Client: The target is competence protein ComFB from Candidatus Lambdaproteobacteria: MVLKTNRYLINGRSLERIRNICELMVIESIKKVMNEYPSFDQCSMCVEDVYALALSRIPATYAHLGSIILNKEVTDEDVESVVRFAITQVADHPKHN

The starting nanobody is: QVQLQESGGGLVQAGGSLRLSCAASGRTFSVFAMGWFRQAPGKEREFVAAISYSGSRTYDADSVKGRFAISRDNAKNTVYLQMNSLKPEDTAVYYCAAIPILGRRGNPEGYEYWGQGTQVTVSS

Here is the predicted structure of the unmutated complex.
Amino acid sequence: MVLKTNRYLINGRSLERIRNICELMVIESIKKVMNEYPSFDQCSMCVEDVYALALSRIPATYAHLGSIILNKEVTDEDVESVVRFAITQVADHPKHN
Amino acid sequence: QVQLQESGGGLVQAGGSLRLSCAASGRTFSVFAMGWFRQAPGKEREFVAAISYSGSRTYDADSVKGRFAISRDNAKNTVYLQMNSLKPEDTAVYYCAAIPILGRRGNPEGYEYWGQGTQVTVSS
Repeated sequence: MVLKTNRYLINGRSLERIRNICELMVIESIKKVMNEYPSFDQCSMCVEDVYALALSRIPATYAHLGSIILNKEVTDEDVESVVRFAITQVADHPKHN
Repeated sequence: QVQLQESGGGLVQAGGSLRLSCAASGRTFSVFAMGWFRQAPGKEREFVAAISYSGSRTYDADSVKGRFAISRDNAKNTVYLQMNSLKPEDTAVYYCAAIPILGRRGNPEGYEYWGQGTQVTVSS
């Protein structure tokens, strides 16, 4: 909901650079693997559903964008595992025809 | 939904070997990391071993390192636990389980699906 006005300010300091770092990991993983699933409809709604489902299953790690992260709990392979799961779930239960 | 069923347990003499199998039904087996736990009477479930969804990484508890080996065959939807040099202390019910985040492998609460268990009894 931040289209024209920056609502992410406290005392003039922007909070927009604090992100769940797993978001980018999920995005890159979806791009890497989604073409392996021919039954998956790659429409924007289905891709959004995969993104949301995958993120809901991964522990969040909030940090400044670009920070070096020393948390080893969640790996790229873990994210890929969760993304592949999410794709199969969405492919089985599409929200549109 | 994933259903997991262990097999291969039984009675074996100390120093012997067993191979446990965990057969999965359901289409999502190949996207989960998998683990083995064991539970002796009166004790909490104890982490034994885990394997990544691709099979590229494996982890073993210190108590079984060098004696047990986890593996998987995604074409057969099966996870294995090869147990060598068995000791009476290895006597337990062995469970396979599926987990999305391998970094949480030692915590039973991170696992979403569990098998029914198979008894392994090691006689002295």

Consultant: All structures and outcomes here are computed predictions, unverified by measurement.

Client: What does mutating the binder with V31I/F32Y/A33I/E112D do to complex formation?

Consultant: Complex formation is predicted to be disfavoured. In the starting template, Val31 and Phe32 rest against target Phe85, and Glu112 pairs with target Arg57. Larger CDR1 side chains may crowd the interface, but this candidate cannot be placed reliably.

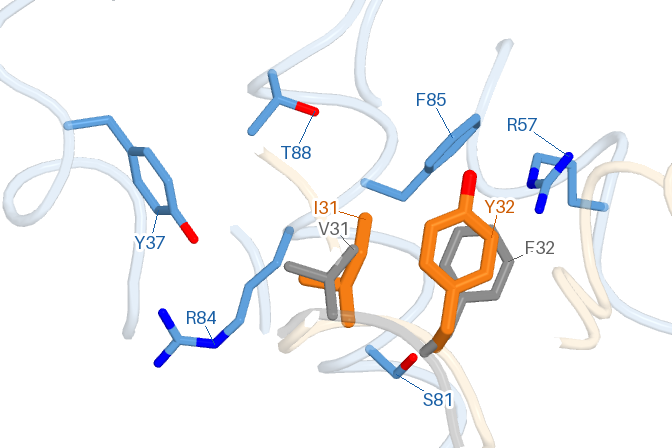
V31I and F32Y are overlaid on the template's pose near target Phe85, with old side chains gray, new ones orange and target residues blue. Throughout, dashed lines are the polar contacts of just the one model drawn; the description keeps to bonds found in a majority of the models.

Client: Imagine the template with A33F/Y53K/I101Q/R104K. How does affinity compare?

Consultant: Predicted affinity is lower. The template's Tyr53 lies along a target helix, Ile101 meets target Pro59, and Arg104 pairs with target Glu73. Losing nonpolar packing may hurt, though the new arrangement is uncertain.

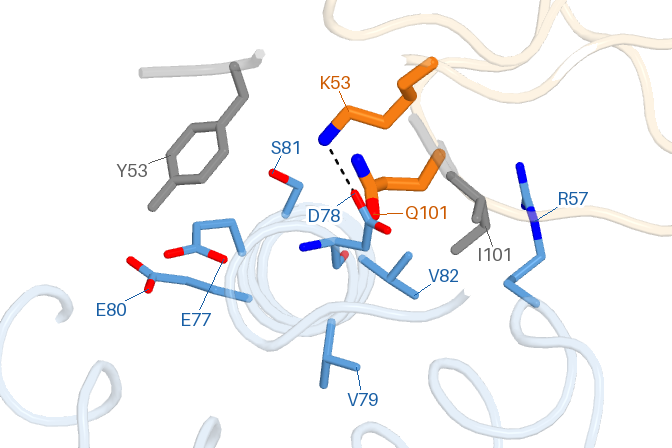
I101Q and Y53K are shown with target Glu77, Asp78 and Glu80.

Client: How would P100L change engagement with the target?

Consultant: It strengthens predicted engagement, giving a new template. Pro100 in CDR3 only grazes the target, whereas leucine settles against target Ser81, Val82 and Phe85, probably filling a largely hydrophobic patch.

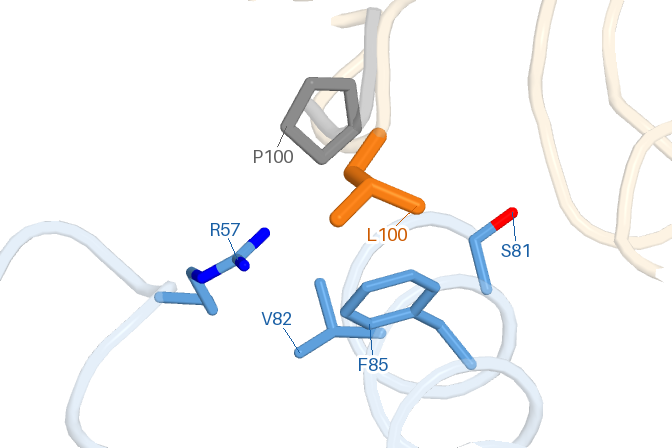
P100L is shown with target Ser81, Val82 and Phe85.

Client: Does A33N/L100Y weaken binding?

Consultant: Yes, greatly, by prediction. Binder Ala33 has no lasting contact to lose, while tyrosine may be too bulky for Leu100's site. Without a dependable pose, neither mutation can be singled out.

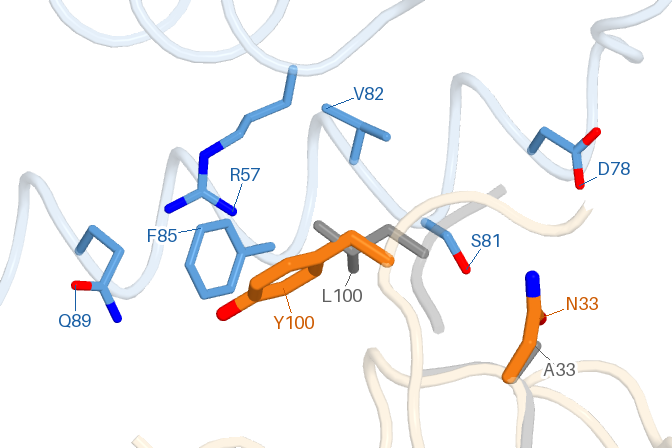
L100Y and A33N are overlaid on the template's pose near target Ser81, Val82 and Phe85.

Client: What's the verdict on S56K?

Consultant: Neutral, with predicted binding about unchanged, so the template stays. Ser56 in CDR2 only brushes target Glu77, and lysine finds no stable partner despite its complementary charge.

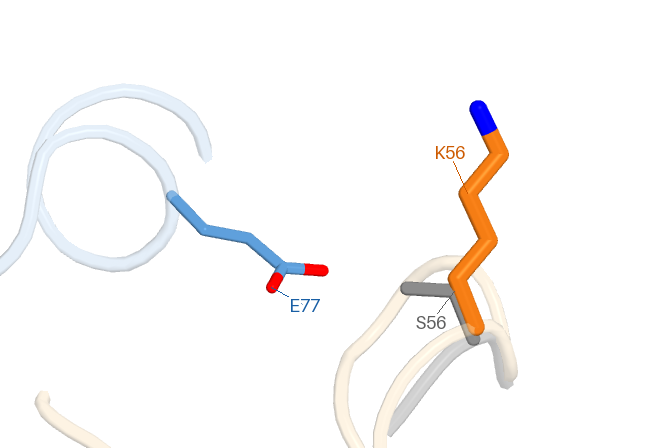
S56K is shown with target Glu77.

Client: Is S52K/R57A/E112Q an upgrade or a downgrade?

Consultant: A predicted downgrade. Lys52 trades serine's hydrogen bond to target Glu77 for a salt bridge. However, binder Arg57's bridge to that glutamate disappears, as does Glu112's to target Arg57. Those losses seem to outweigh the gains, which include Thr28 touching target Thr88.

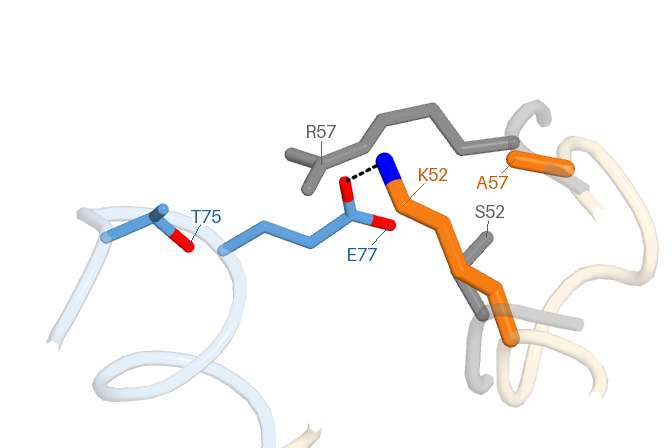
S52K and R57A are shown with target Thr75 and Glu77.

Client: What do you expect of Y53F/S56K/E112D for complex formation?

Consultant: It is predicted to be favoured, and this becomes the template. Phe53 gives up tyrosine's hydrogen bond to target Glu80 but still lies against target Glu77, Glu80 and Arg84, adding Ser81. The ring may therefore matter more than the hydroxyl. Asp112 keeps the bridge to target Arg57, and Lys56 remains unengaged. No mutation earns the credit alone.

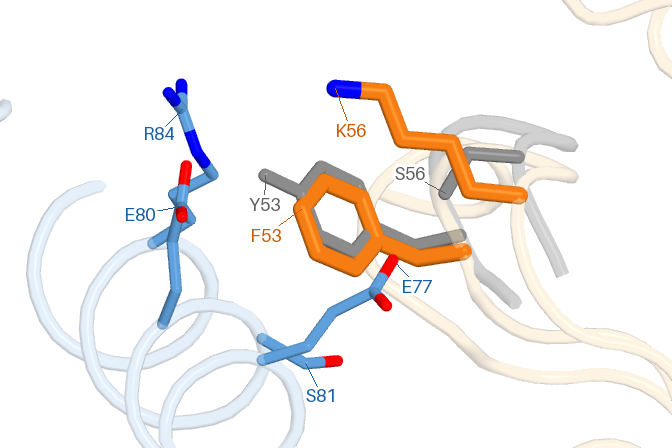
Y53F and S56K are shown with target Glu77, Glu80, Ser81 and Arg84.

Client: Suppose the template gains F32Y/M34V/S54T/G103A. How does affinity compare?

Consultant: Modelled affinity is higher, so all four carry forward. Ala103 gains a backbone hydrogen bond to target Asp78, perhaps because alanine steadies CDR3, although Ile101 loses touch with target Val74. Tyr32 still meets target Phe85, and Val34 makes no steady contact. Thr54 keeps a hydrogen bond to target Glu77 but loses the backbone one. Their contributions cannot be separated.

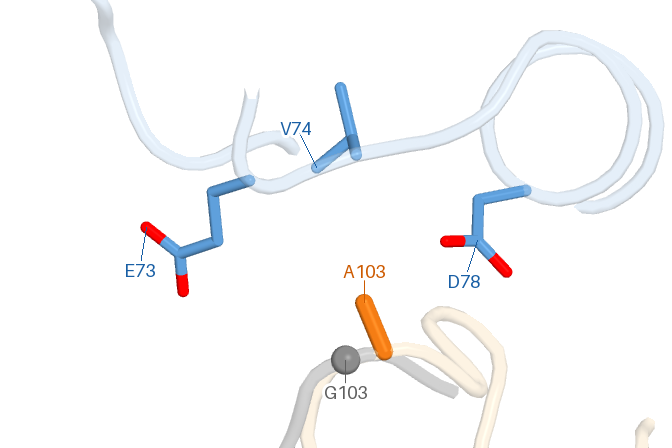
G103A is shown with target Glu73, Val74 and Asp78.

Client: How would Y32F/S52Q change engagement?

Consultant: It is expected to strengthen engagement, and the template takes both. The restored Phe32 meets target Phe85, as tyrosine does. Gln52 replaces serine's hydrogen bond to target Glu77 with packing there and a hydrogen bond to target Asp78. Its longer reach may help, though it isn't tested alone.

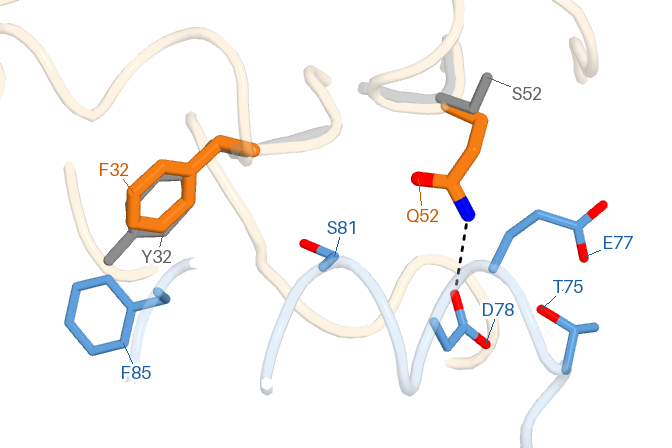
S52Q and Y32F are shown with target Glu77, Asp78 and Phe85.

Client: Does T28V weaken binding?

Consultant: No, predicted binding looks unaffected, and Thr28 stays. Valine keeps this CDR1 position against target Thr88 and also reaches target Phe85, without evident benefit.

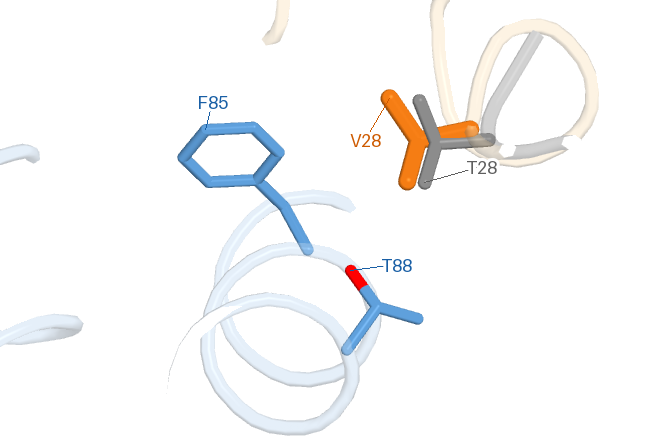
T28V is shown with target Phe85 and Thr88.

Client: What's the verdict on F32R/I101V/R104H?

Consultant: Unfavourable, with much weaker predicted binding. No trustworthy pose emerges. Plausibly, arginine suits target Phe85 poorly, valine underfills Ile101's site by target Ile58, Pro59 and Val82, and mostly neutral histidine cannot sustain the bridge to target Glu73.

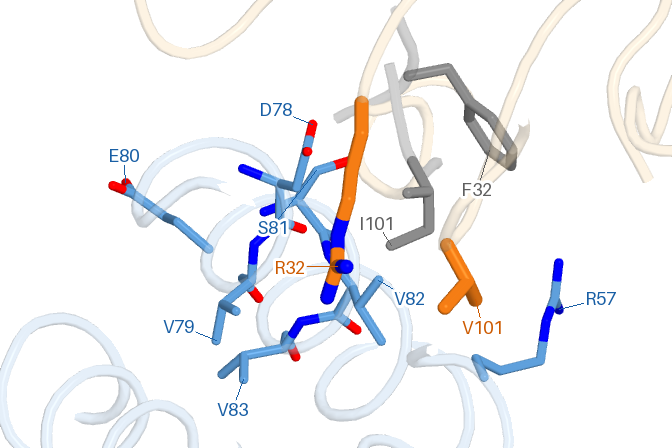
I101V and F32R are overlaid on the template's pose near target Asp78, Ser81 and Val82.

Client: Is V31S/R104M an upgrade or a downgrade?

Consultant: A large predicted downgrade. Serine offers less nonpolar surface than Val31 to target Arg84 and Phe85, and methionine has no charge for target Glu73. Either could matter, but the candidate's placement is unresolved.

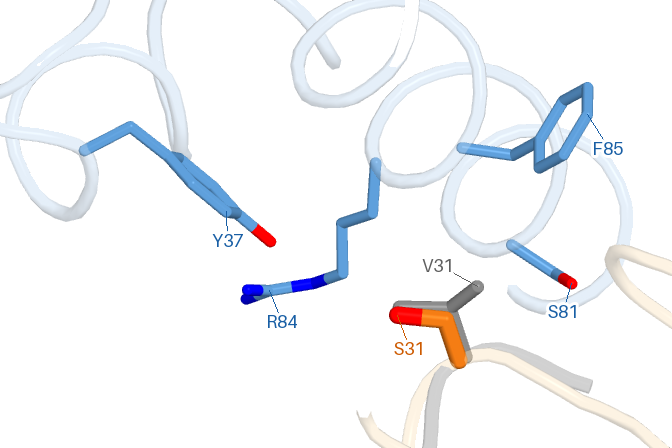
V31S is overlaid on the template's pose near target Arg84 and Phe85.

Client: What does T28S/V31S/L100M/I101V do to complex formation?

Consultant: It is predicted to be strongly disfavoured. Three packing side chains shrink, and branched Leu100 becomes flexible methionine. That may loosen the fit along target Val82, Phe85 and Thr88, though no reliable pose confirms it.

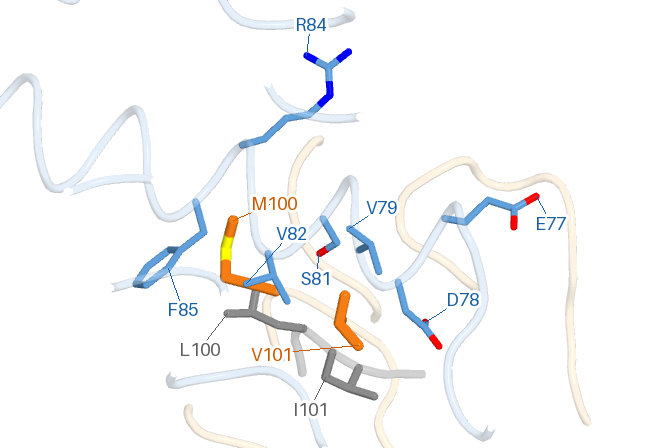
I101V and L100M are overlaid on the template's pose near target Asp78, Val82 and Phe85.

Client: Imagine a candidate differing only by R27S/F53Y/L100Q/I101L. How does affinity compare?

Consultant: Computed affinity is far lower, and the binder sits differently. Ser27 loses arginine's salt bridge to target Asp92, and Tyr53 retains only target Ser81. Polar Gln100 leaves the hydrophobic patch to hydrogen-bond with target Arg57, while Leu101 now meets target Arg57, Val82 and Phe85. The rearrangement apparently compensates poorly.

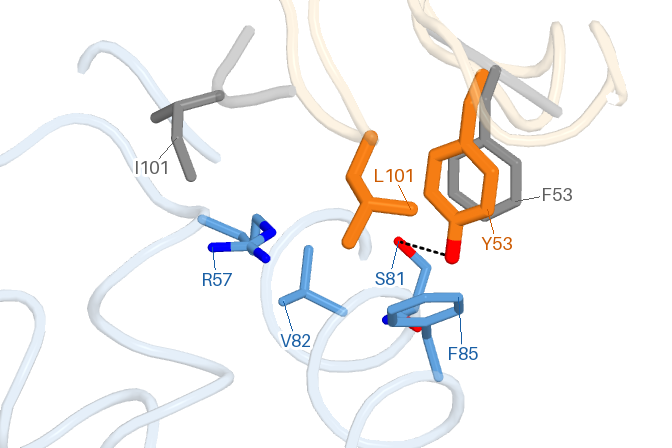
I101L and F53Y are shown near target Arg57, Ser81, Val82 and Phe85, with the old binder overlaid on the new pose.

Client: How would F32M/R57G/A103T/R104Y change engagement?

Consultant: It sharply weakens predicted engagement. The binder loses the ring facing target Phe85 and the arginines paired with target Glu77 and Glu73, while threonine may crowd Ala103's place beside target Asp78. With the pose uncertain, these are only possible causes.

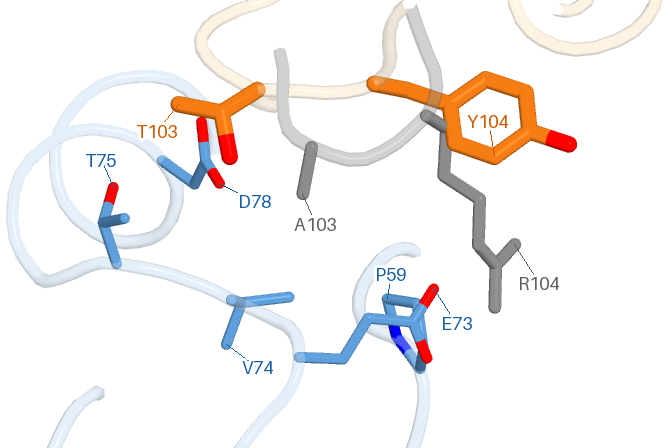
A103T and R104Y are overlaid on the template's pose near target Pro59, Glu73 and Asp78.

Client: Does R57N weaken binding?

Consultant: No, modelled binding is about the same, and the template stays. Binder Arg57's bridge to target Glu77 goes, as does Ala103's contact with target Glu73, suggesting both are dispensable here.

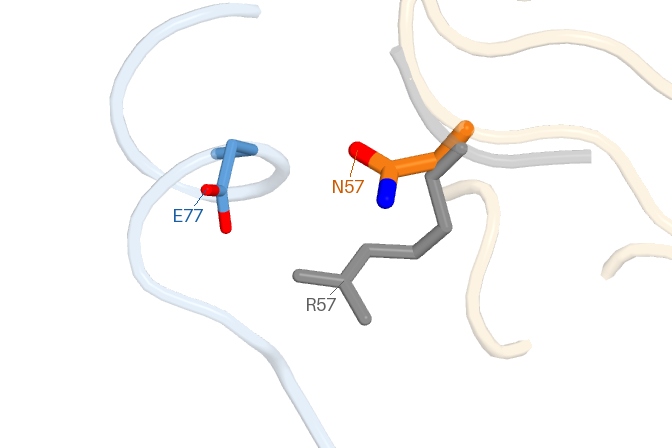
R57N is shown with target Glu77.

Client: Which design is best overall?

Consultant: The one carrying M34V/S52Q/Y53F/S54T/S56K/P100L/G103A/E112D. It is predicted to bind far better than the start, with moderate confidence in its interface: QVQLQESGGGLVQAGGSLRLSCAASGRTFSVFAVGWFRQAPGKEREFVAAIQFTGKRTYDADSVKGRFAISRDNAKNTVYLQMNSLKPEDTAVYYCAAILILARRGNPEGYDYWGQGTQVTVSS

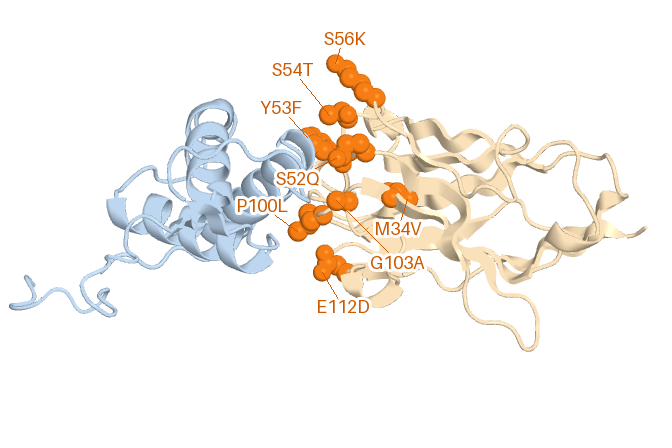
The final complex shows the target in pale blue and the binder in pale orange, with side chains that differ from the start as orange spheres.

Client: What does this target want from a binder?

Consultant: The predictions favour nonpolar packing, most clearly leucine at binder position 100 against target Val82 and Phe85. Combined mutations also suggest keeping Ile101 by target Ile58 and Pro59, Val31 and an aromatic residue 32 by target Phe85, and Phe53 along the helix.

Around that core, they favour hydrogen bonds to target Asp78 from Gln52 and the backbone of Leu102 and Ala103. Binder Arg104, Arg27 and an acidic residue 112 complement target Glu73, Asp92 and Arg57 respectively, whereas binder Arg57 looks replaceable.

They argue against shrinking binder Val31 or Ile101, enlarging Ala33, putting tyrosine or glutamine at 100, or replacing Arg104, although each warning rests on candidates with several mutations.